Antibody variants against a bacterial thioesterase

The target is a thioesterase from Alphaproteobacteria. The site combines helices, loops and a short stretch of strand, with both hydrophobic and charged side chains.

Target sequence: MKNDPRRRELANYHWSAAMETRFADMDVNGHLNNVAIARFFEETRIRFNWALFAGALEGRPRFLVGHVAVDYLAEGRYPAPVTMAYALAEIGRSSFRSAKAMFQDGRCIALCDTVLVHRGESGAAPLPEALRERLEPLLLKG

Starting antibody Fv: VH: QVQLVQSGAEVKKPGASVKVSCKASGYTFTDHYLNWVRQAPGQGLEWMGEIDAEDGGTYYDEKFQGRVTMTRDTSISTAYMELSRLRSDDTAVYYCARGSVSKKYKRNYWGQGTTVTVSS VL: DIQMTQSPSFLSASVGDRVTITCRASQSISKLVAWYQQKPEKAPKRLIYKASKLSSGVPSRFSGSGSGTEFTLTISSLQPEDFATYYCQQTLFLPYTFGQGTKLEIK

Structure prediction before any mutation:
Amino acid sequence: MKNDPRRRELANYHWSAAMETRFADMDVNGHLNNVAIARFFEETRIRFNWALFAGALEGRPRFLVGHVAVDYLAEGRYPAPVTMAYALAEIGRSSFRSAKAMFQDGRCIALCDTVLVHRGESGAAPLPEALRERLEPLLLKG
Amino acid sequence: QVQLVQSGAEVKKPGASVKVSCKASGYTFTDHYLNWVRQAPGQGLEWMGEIDAEDGGTYYDEKFQGRVTMTRDTSISTAYMELSRLRSDDTAVYYCARGSVSKKYKRNYWGQGTTVTVSS
Amino acid sequence: DIQMTQSPSFLSASVGDRVTITCRASQSISKLVAWYQQKPEKAPKRLIYKASKLSSGVPSRFSGSGSGTEFTLTISSLQPEDFATYYCQQTLFLPYTFGQGTKLEIK
Repeated sequence: MKNDPRRRELANYHWSAAMETRFADMDVNGHLNNVAIARFFEETRIRFNWALFAGALEGRPRFLVGHVAVDYLAEGRYPAPVTMAYALAEIGRSSFRSAKAMFQDGRCIALCDTVLVHRGESGAAPLPEALRERLEPLLLKG
Repeated sequence: QVQLVQSGAEVKKPGASVKVSCKASGYTFTDHYLNWVRQAPGQGLEWMGEIDAEDGGTYYDEKFQGRVTMTRDTSISTAYMELSRLRSDDTAVYYCARGSVSKKYKRNYWGQGTTVTVSS
Repeated sequence: DIQMTQSPSFLSASVGDRVTITCRASQSISKLVAWYQQKPEKAPKRLIYKASKLSSGVPSRFSGSGSGTEFTLTISSLQPEDFATYYCQQTLFLPYTFGQGTKLEIK
């Protein structure tokens, strides 16, 4: 994650959203705390899933979070907003790994990868073809 | 045999609200999303939002956020779109539509449209 | 939001002509484009989905192509009933935005 320069360029992502920071997001050192940063990445995943999945698939596919990794690159601050960005890092048979980033004032301050595992009736199941078609154009640019 | 039948034309004053209904028949109502699309006189199509008929979950275009509410009643297979704080530029024909985006072997169906006129 | 830009906005043609309408997306949307025909005072009718697949009951003179950011709708031999307004719509990310429309009139 942190050693891939493509991850630090907003233009390489396919989806983004601005989010407001709050005073309560700061730690005792006056910076956005690590738990708040993780919550911003979770919110990003939910908003992206709504944008991608709603109306597009027969039923709503079920996912479980299989892995989360966060790299903290620089300190963020209230009250400046953050820009959250989303792309795909990898697309597997029954899972995919997201490539997410947080920007503040034009600077990349954190990165996050999340593995989502598709769940059928009896455990892990192949990604529906309709979903795979929607994910493939969203691989991180570069 | 799939039909989407909308409520009749409405005339409203600025500042009022309008609630348009869309009664579905000929299919399992909760299996599909319904979209709302409007068209001002002489203008193009404008996507407003959608509702999941199963759980009532909604997504609205940003320009309508805070003024639009989409609901449904699964017992009578009917979706509703309510637009508040009406302005004269909300004068349009409002359509409900099924299945425009997903379901590759399902037909796309539209209601007949509901004319809403906002005038002082 | 993904913006869809159609060209031309207006097109005048004769019965029997081959007509091409284009649509450009502000970012790649793979093949996730639909095309609609709308006649005056009627609801739109979907002609094409997934860039190139014909909807049920649509005549074979209609065809679609494209991937990524550039898409076309083609009418191979224009018929009198084809004079209408045509819209593209991207179907990848909410909101599912429409192009501004192309009005096709008889010459």

HC and LC mark the antibody's heavy and light chains, and numbering is sequential along each chain. All structures and binding changes here are computed, not measured.

At the start, LC Phe93 sits among target Trp15, Phe48, Ala51, Leu52 and Leu138. HC Asp52 and Asp55 pair with target Arg60, LC Lys50 pairs with target Glu133, and the backbones of LC Thr91 and Leu92 hydrogen-bond to target Arg134.

1. Problem: What do HC K106R in CDR-H3 and LC L94I and Y96L in CDR-L3 do? Solution: They are predicted to be tolerated, and the start remains the best design so far. LC Ile94 keeps leucine's backbone hydrogen bond to target Ala51 and its packing against Ala51 and Ala54. HC Arg106 loses a faint contact with target Glu58. LC Leu96 gives up tyrosine's hydrogen bond to the target Ala54 backbone, suggesting that this bond is dispensable.

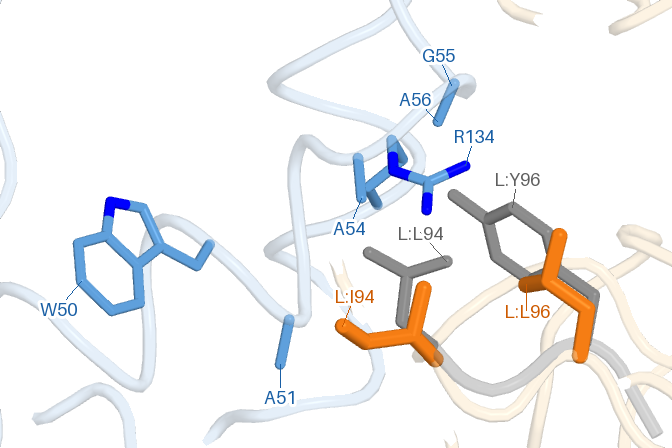
LC L94I and Y96L near target Ala51 and Ala54, with old side chains gray, new ones orange and target residues blue. Only one of the repeated predictions is pictured each time, with dashes for its possible hydrogen bonds; the text counts only contacts that most of the models share.

2. Problem: How does HC S102L with LC S28W and F93M fare? Solution: Computed binding goes down sharply. Beforehand, HC Ser102 and LC Ser28 only graze target Ala56 and Pro137, respectively, while LC Phe93 occupies the hydrophobic patch. Added bulk or the lost ring could be responsible, but the mutant cannot be placed reliably on the target.

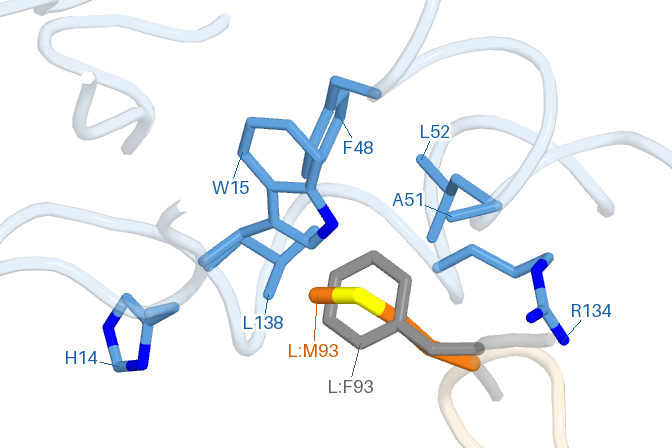
LC F93M with target Trp15, Phe48, Leu52 and Leu138.

3. Problem: What about HC S102N with LC F93I and L94I? Solution: Computed binding is about level, and the mutations are not kept. LC Ile93 still meets target Phe48, Ala51 and Leu52, though not Trp15 or Leu138, so a branched hydrophobic residue can apparently cover enough of the patch. HC Tyr59 picks up the packing against target Ala54 that LC Ile94 drops. HC Asn102 makes only faint contacts, and LC Gln27 loses its hydrogen bond to target His14.

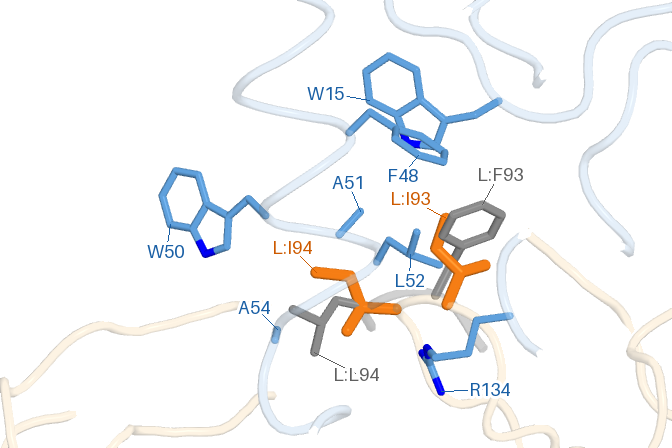
LC F93I and L94I with target Phe48, Ala51, Leu52 and Ala54.

4. Problem: What follows from LC S30V in CDR-L1 plus LC Y96G? Solution: The pair is predicted to be severely damaging. The original serine lies against target Pro137 and the tyrosine bonds to target Ala54; the mutant has no dependable bound model. Since leucine also lacks that bond, glycine's flexibility or the branching of LC Val30 is a likelier cause.

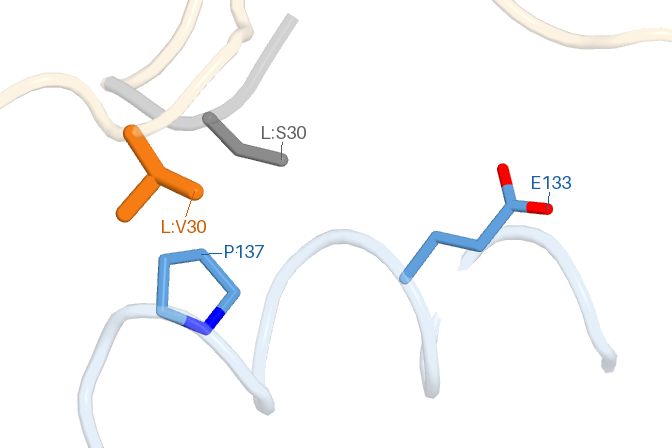
LC S30V with target Glu133 and Pro137.

5. Problem: How does binding respond to HC E50D in CDR-H2 with LC Y96E? Solution: The mutant is predicted to bind far worse, and its contacts are uncertain. HC Glu50 originally brushes target Ala54 and Gly55, the loop that LC Tyr96 also reaches. A second acid near this uncharged stretch may be costly to bury, although neither mutation is tested alone.

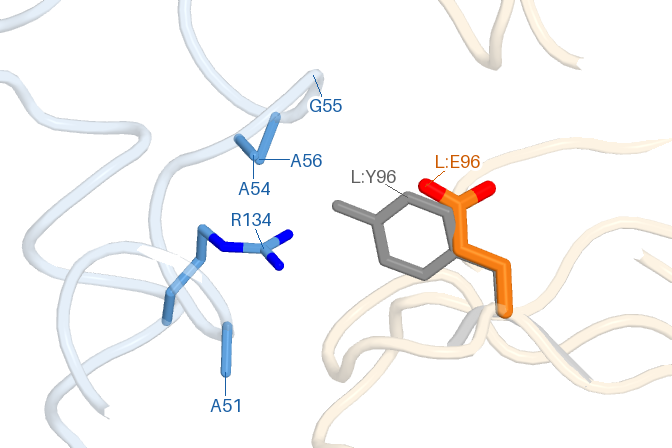
LC Y96E overlaid near target Ala54, Gly55 and Ala56.

6. Problem: What does the charge reversal HC K103E in CDR-H3 do? Solution: Computed binding goes up greatly, making this the best design so far. Lysine has no lasting target contact, and glutamate only skims target Ala56. Elsewhere, HC Glu54 gains packing against target Arg60, while LC Leu94 loses it against target Ala54. These contacts hardly explain so large a gain; replacing a positive charge with a negative one near target Arg134 plausibly helps.

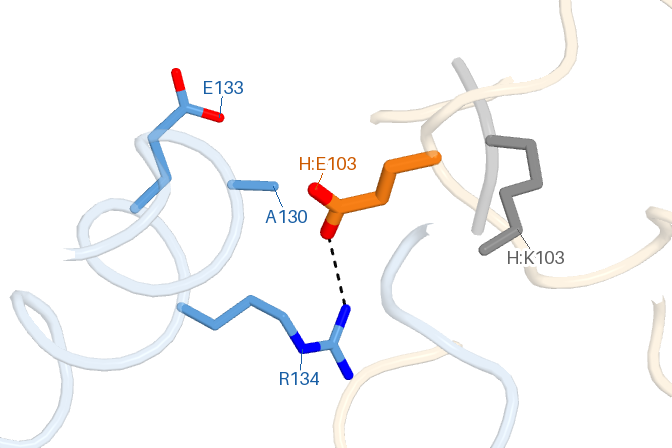
HC K103E overlaid near target Ala130, Glu133 and Arg134.

7. Problem: What comes of HC A53P in CDR-H2 together with HC E103D? Solution: The pair is predicted to be advantageous and is carried forward. Unlike alanine, HC Pro53 lightly touches target Arg60. HC Asp103 keeps the negative charge without a steady contact, and LC Leu94 gains packing against target Trp50. Proline may stiffen the loop facing Arg60, but the two mutations' shares are unknown.

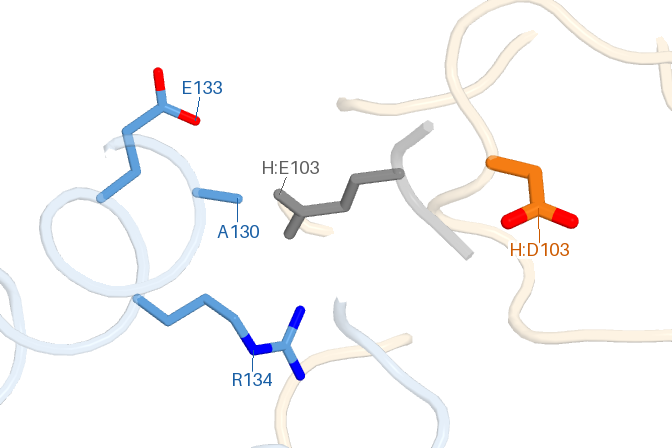
HC E103D with target Ala130, Glu133 and Arg134.

8. Problem: How does HC T58E in CDR-H2 compare? Solution: It is computed to be unfavorable. Threonine's marginal contact with target Trp50 disappears, and glutamate finds no partner. The hydrogen bond from LC Tyr96 to target Ala54, which comes and goes between models, reappears. The contacts offer no clear explanation for the decline.

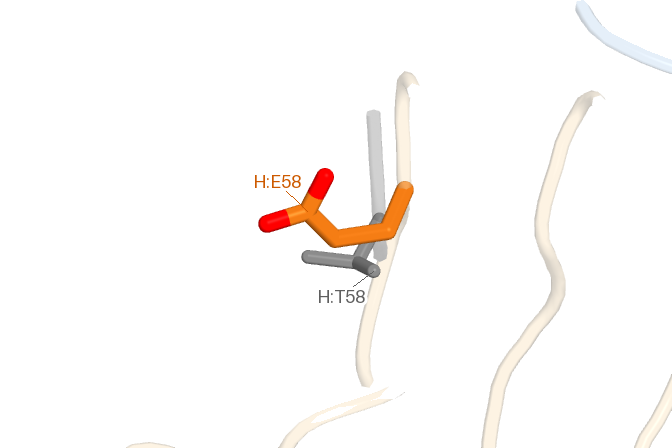
HC T58E, with no target residue near enough to draw.

9. Problem: What is the effect of LC K50H in CDR-L2 with LC L92Y in CDR-L3? Solution: Computed binding goes down steeply, leaving no trustworthy bound structure. Histidine is shorter than lysine and mostly neutral, so it probably cannot sustain the salt bridge to target Glu133. Tyrosine could also crowd the place where the LC Leu92 backbone bonds to target Arg134.

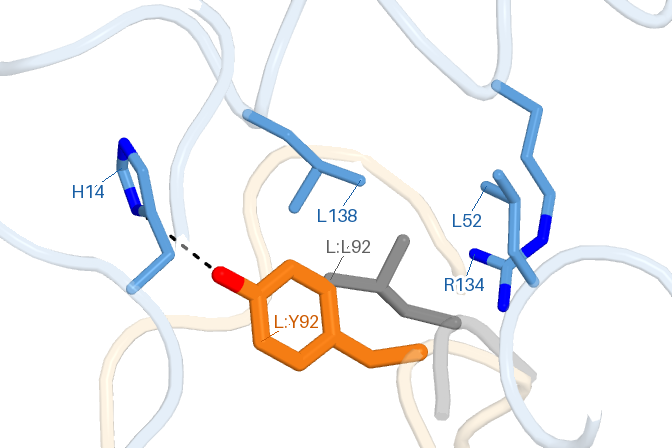
LC L92Y with target Leu52, Arg134 and Leu138.

10. Problem: What happens with HC T30Q and Y33L, both in CDR-H1? Solution: They are computed to be strongly unfavorable. HC Gln30 loses threonine's backbone hydrogen bond to target Arg60. Where tyrosine covers target Ala54 and Gly55, HC Leu33 reaches only Gly55. HC Glu54 also loses its packing and salt bridge with target Arg60, and LC Leu94 leaves target Trp50. Bonds gained from HC Glu50 to target Gly55 and from HC Asp55 to target Arg60 apparently do not compensate.

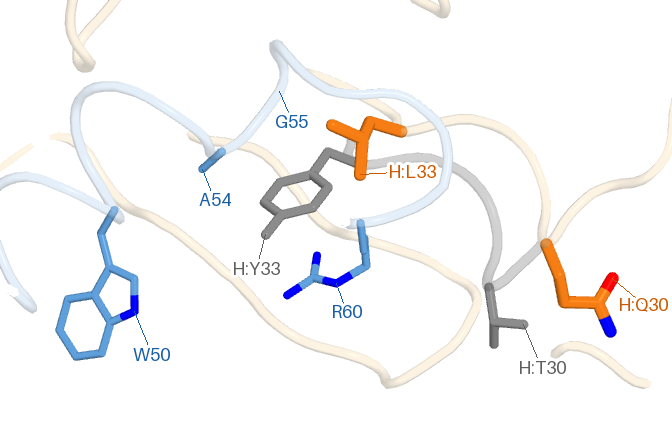
HC T30Q and Y33L with target Ala54, Gly55 and Arg60.

11. Problem: How do HC G57Y and Y59M in CDR-H2 fare alongside LC F93D? Solution: This mutant is predicted to bind much worse, with no reliable placement. Beforehand, HC Gly57 grazes target Trp50 and HC Tyr59 rests against it. LC Asp93 would put a charge into the hydrophobic patch, a likely penalty, though the HC mutations may contribute.

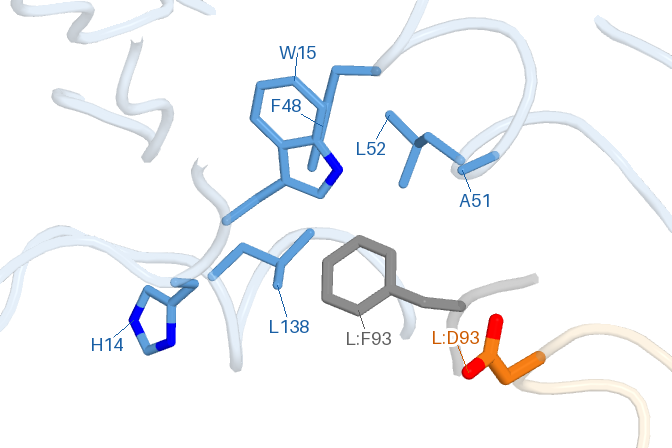
LC F93D with target Trp15, Phe48, Leu52 and Leu138.

12. Problem: What do HC S100I and D103E in CDR-H3 do with LC L32F in CDR-L1? Solution: The set is computed to be favorable and gives the best design so far. LC Phe32 spreads over target Glu133 and Arg134, whereas leucine meets only Arg134. HC Glu103, longer than the unpaired aspartate, forms a salt bridge with target Arg134, though it also nears the like-charged Glu133. HC Ile100, like serine, has no steady target contact. LC Lys31 now pairs with target Glu133, LC Leu92 meets target Leu52 and LC Tyr96 bonds to target Ala54, while LC Leu94 leaves target Trp50. Fuller engagement of Glu133 and Arg134 may explain the gain, but no single mutation can be credited.

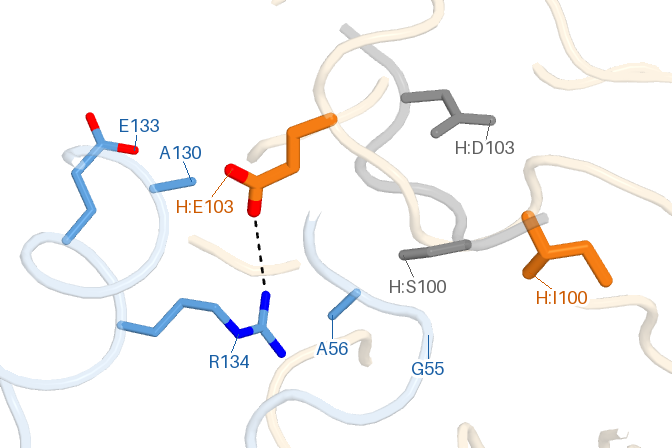
HC D103E and S100I with target Ala56, Glu133 and Arg134.

13. Problem: What does LC Y96W do alone? Solution: It is predicted to be tolerated, with no clear gain, and is not kept. Tryptophan trades the hydrogen bond to target Ala54 for packing against Ala56, again suggesting that the bond is optional. LC Leu94 regains target Trp50, and HC Glu103 no longer lies close to target Glu133.

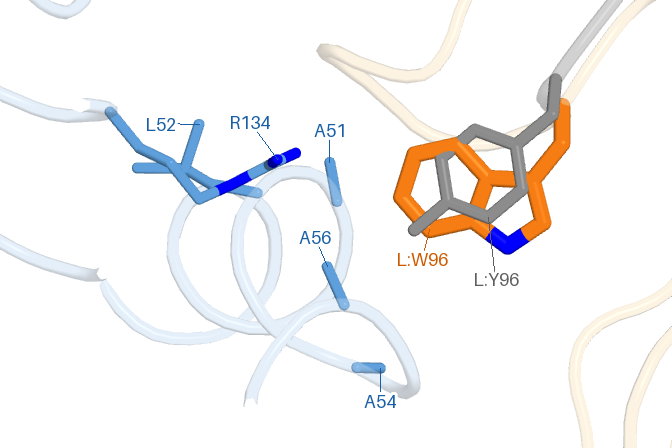
LC Y96W with target Ala54 and Ala56.

14. Problem: How does HC S102M with LC F32I and L92N turn out? Solution: The combination is predicted to be highly damaging, and its contacts cannot be assigned. Isoleucine may cover target Glu133 and Arg134 less well than phenylalanine, and polar asparagine is a poor substitute for leucine against target Leu52. HC Met102 also adds bulk where serine just brushes target Gly55 and Ala56.

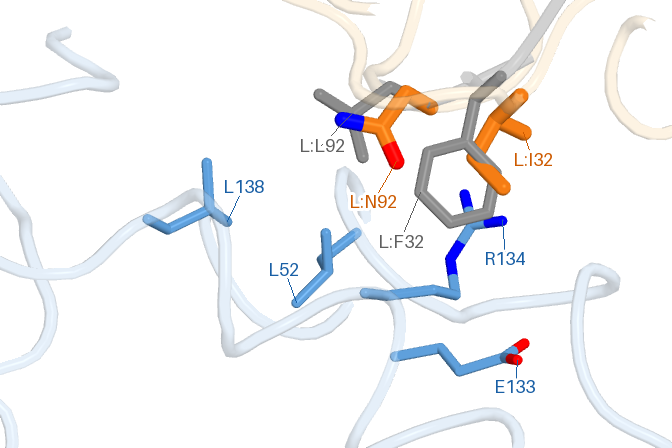
LC F32I and L92N overlaid near target Leu52, Glu133 and Arg134.

15. Problem: What results from LC F32E with LC K50H? Solution: Computed binding goes down heavily, and no credible bound arrangement emerges. The ring lying across target Glu133 and Arg134 becomes an acid, while the lysine paired with Glu133 is removed. Lost packing and repulsion from Glu133 are plausible causes.

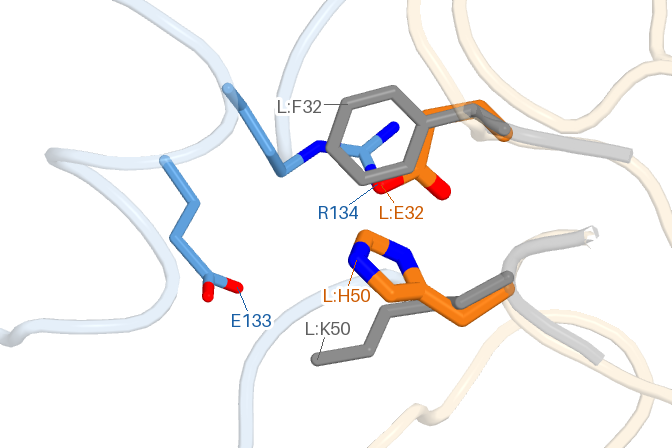
LC F32E and K50H overlaid near target Glu133 and Arg134.

The best design overall is mutant 12, which is predicted to bind far better than the start. It carries HC A53P, S100I and K103E, and LC L32F.

Final sequence: VH: QVQLVQSGAEVKKPGASVKVSCKASGYTFTDHYLNWVRQAPGQGLEWMGEIDPEDGGTYYDEKFQGRVTMTRDTSISTAYMELSRLRSDDTAVYYCARGIVSEKYKRNYWGQGTTVTVSS VL: DIQMTQSPSFLSASVGDRVTITCRASQSISKFVAWYQQKPEKAPKRLIYKASKLSSGVPSRFSGSGSGTEFTLTISSLQPEDFATYYCQQTLFLPYTFGQGTKLEIK

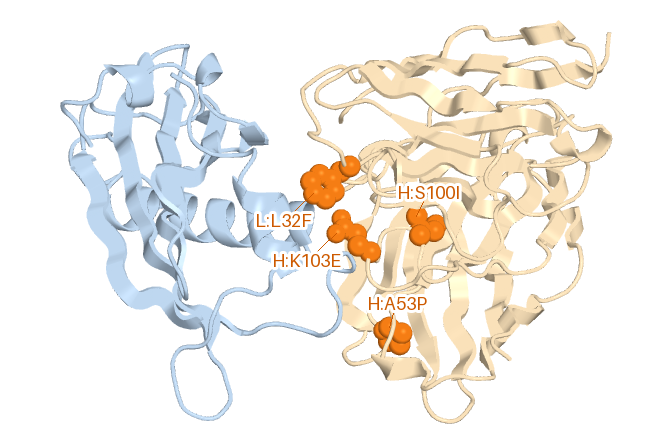
The final complex, with the target pale blue, the antibody pale orange and side chains that differ from the start as orange spheres.

For the target's hydrophobic patch, the predictions favor phenylalanine at LC 93, with isoleucine tolerated in one combination, and leucine at LC 92. Around target Glu133 and Arg134, they favor LC Lys31, Phe32 and Lys50 with an acid at HC 103, where replacing lysine with glutamate is the only gain traced to a single mutation. Target Arg60 is met by HC Asp52, Glu54 and the Thr30 backbone, and target Glu58 by HC Lys104. HC Tyr33 and Val101 cover the target loop from Ala54 to Ala56, beside which LC 96 accepts tyrosine, tryptophan or leucine.

The predictions disfavor lysine at HC 103 and glutamate at HC 58. Less certainly, because the mutations come in groups, they argue against acids at LC 32, 93 or 96, glycine at LC 96, methionine at LC 93, large hydrophobic residues at HC 102, and replacing HC Tyr33, LC Lys50 or LC Leu92.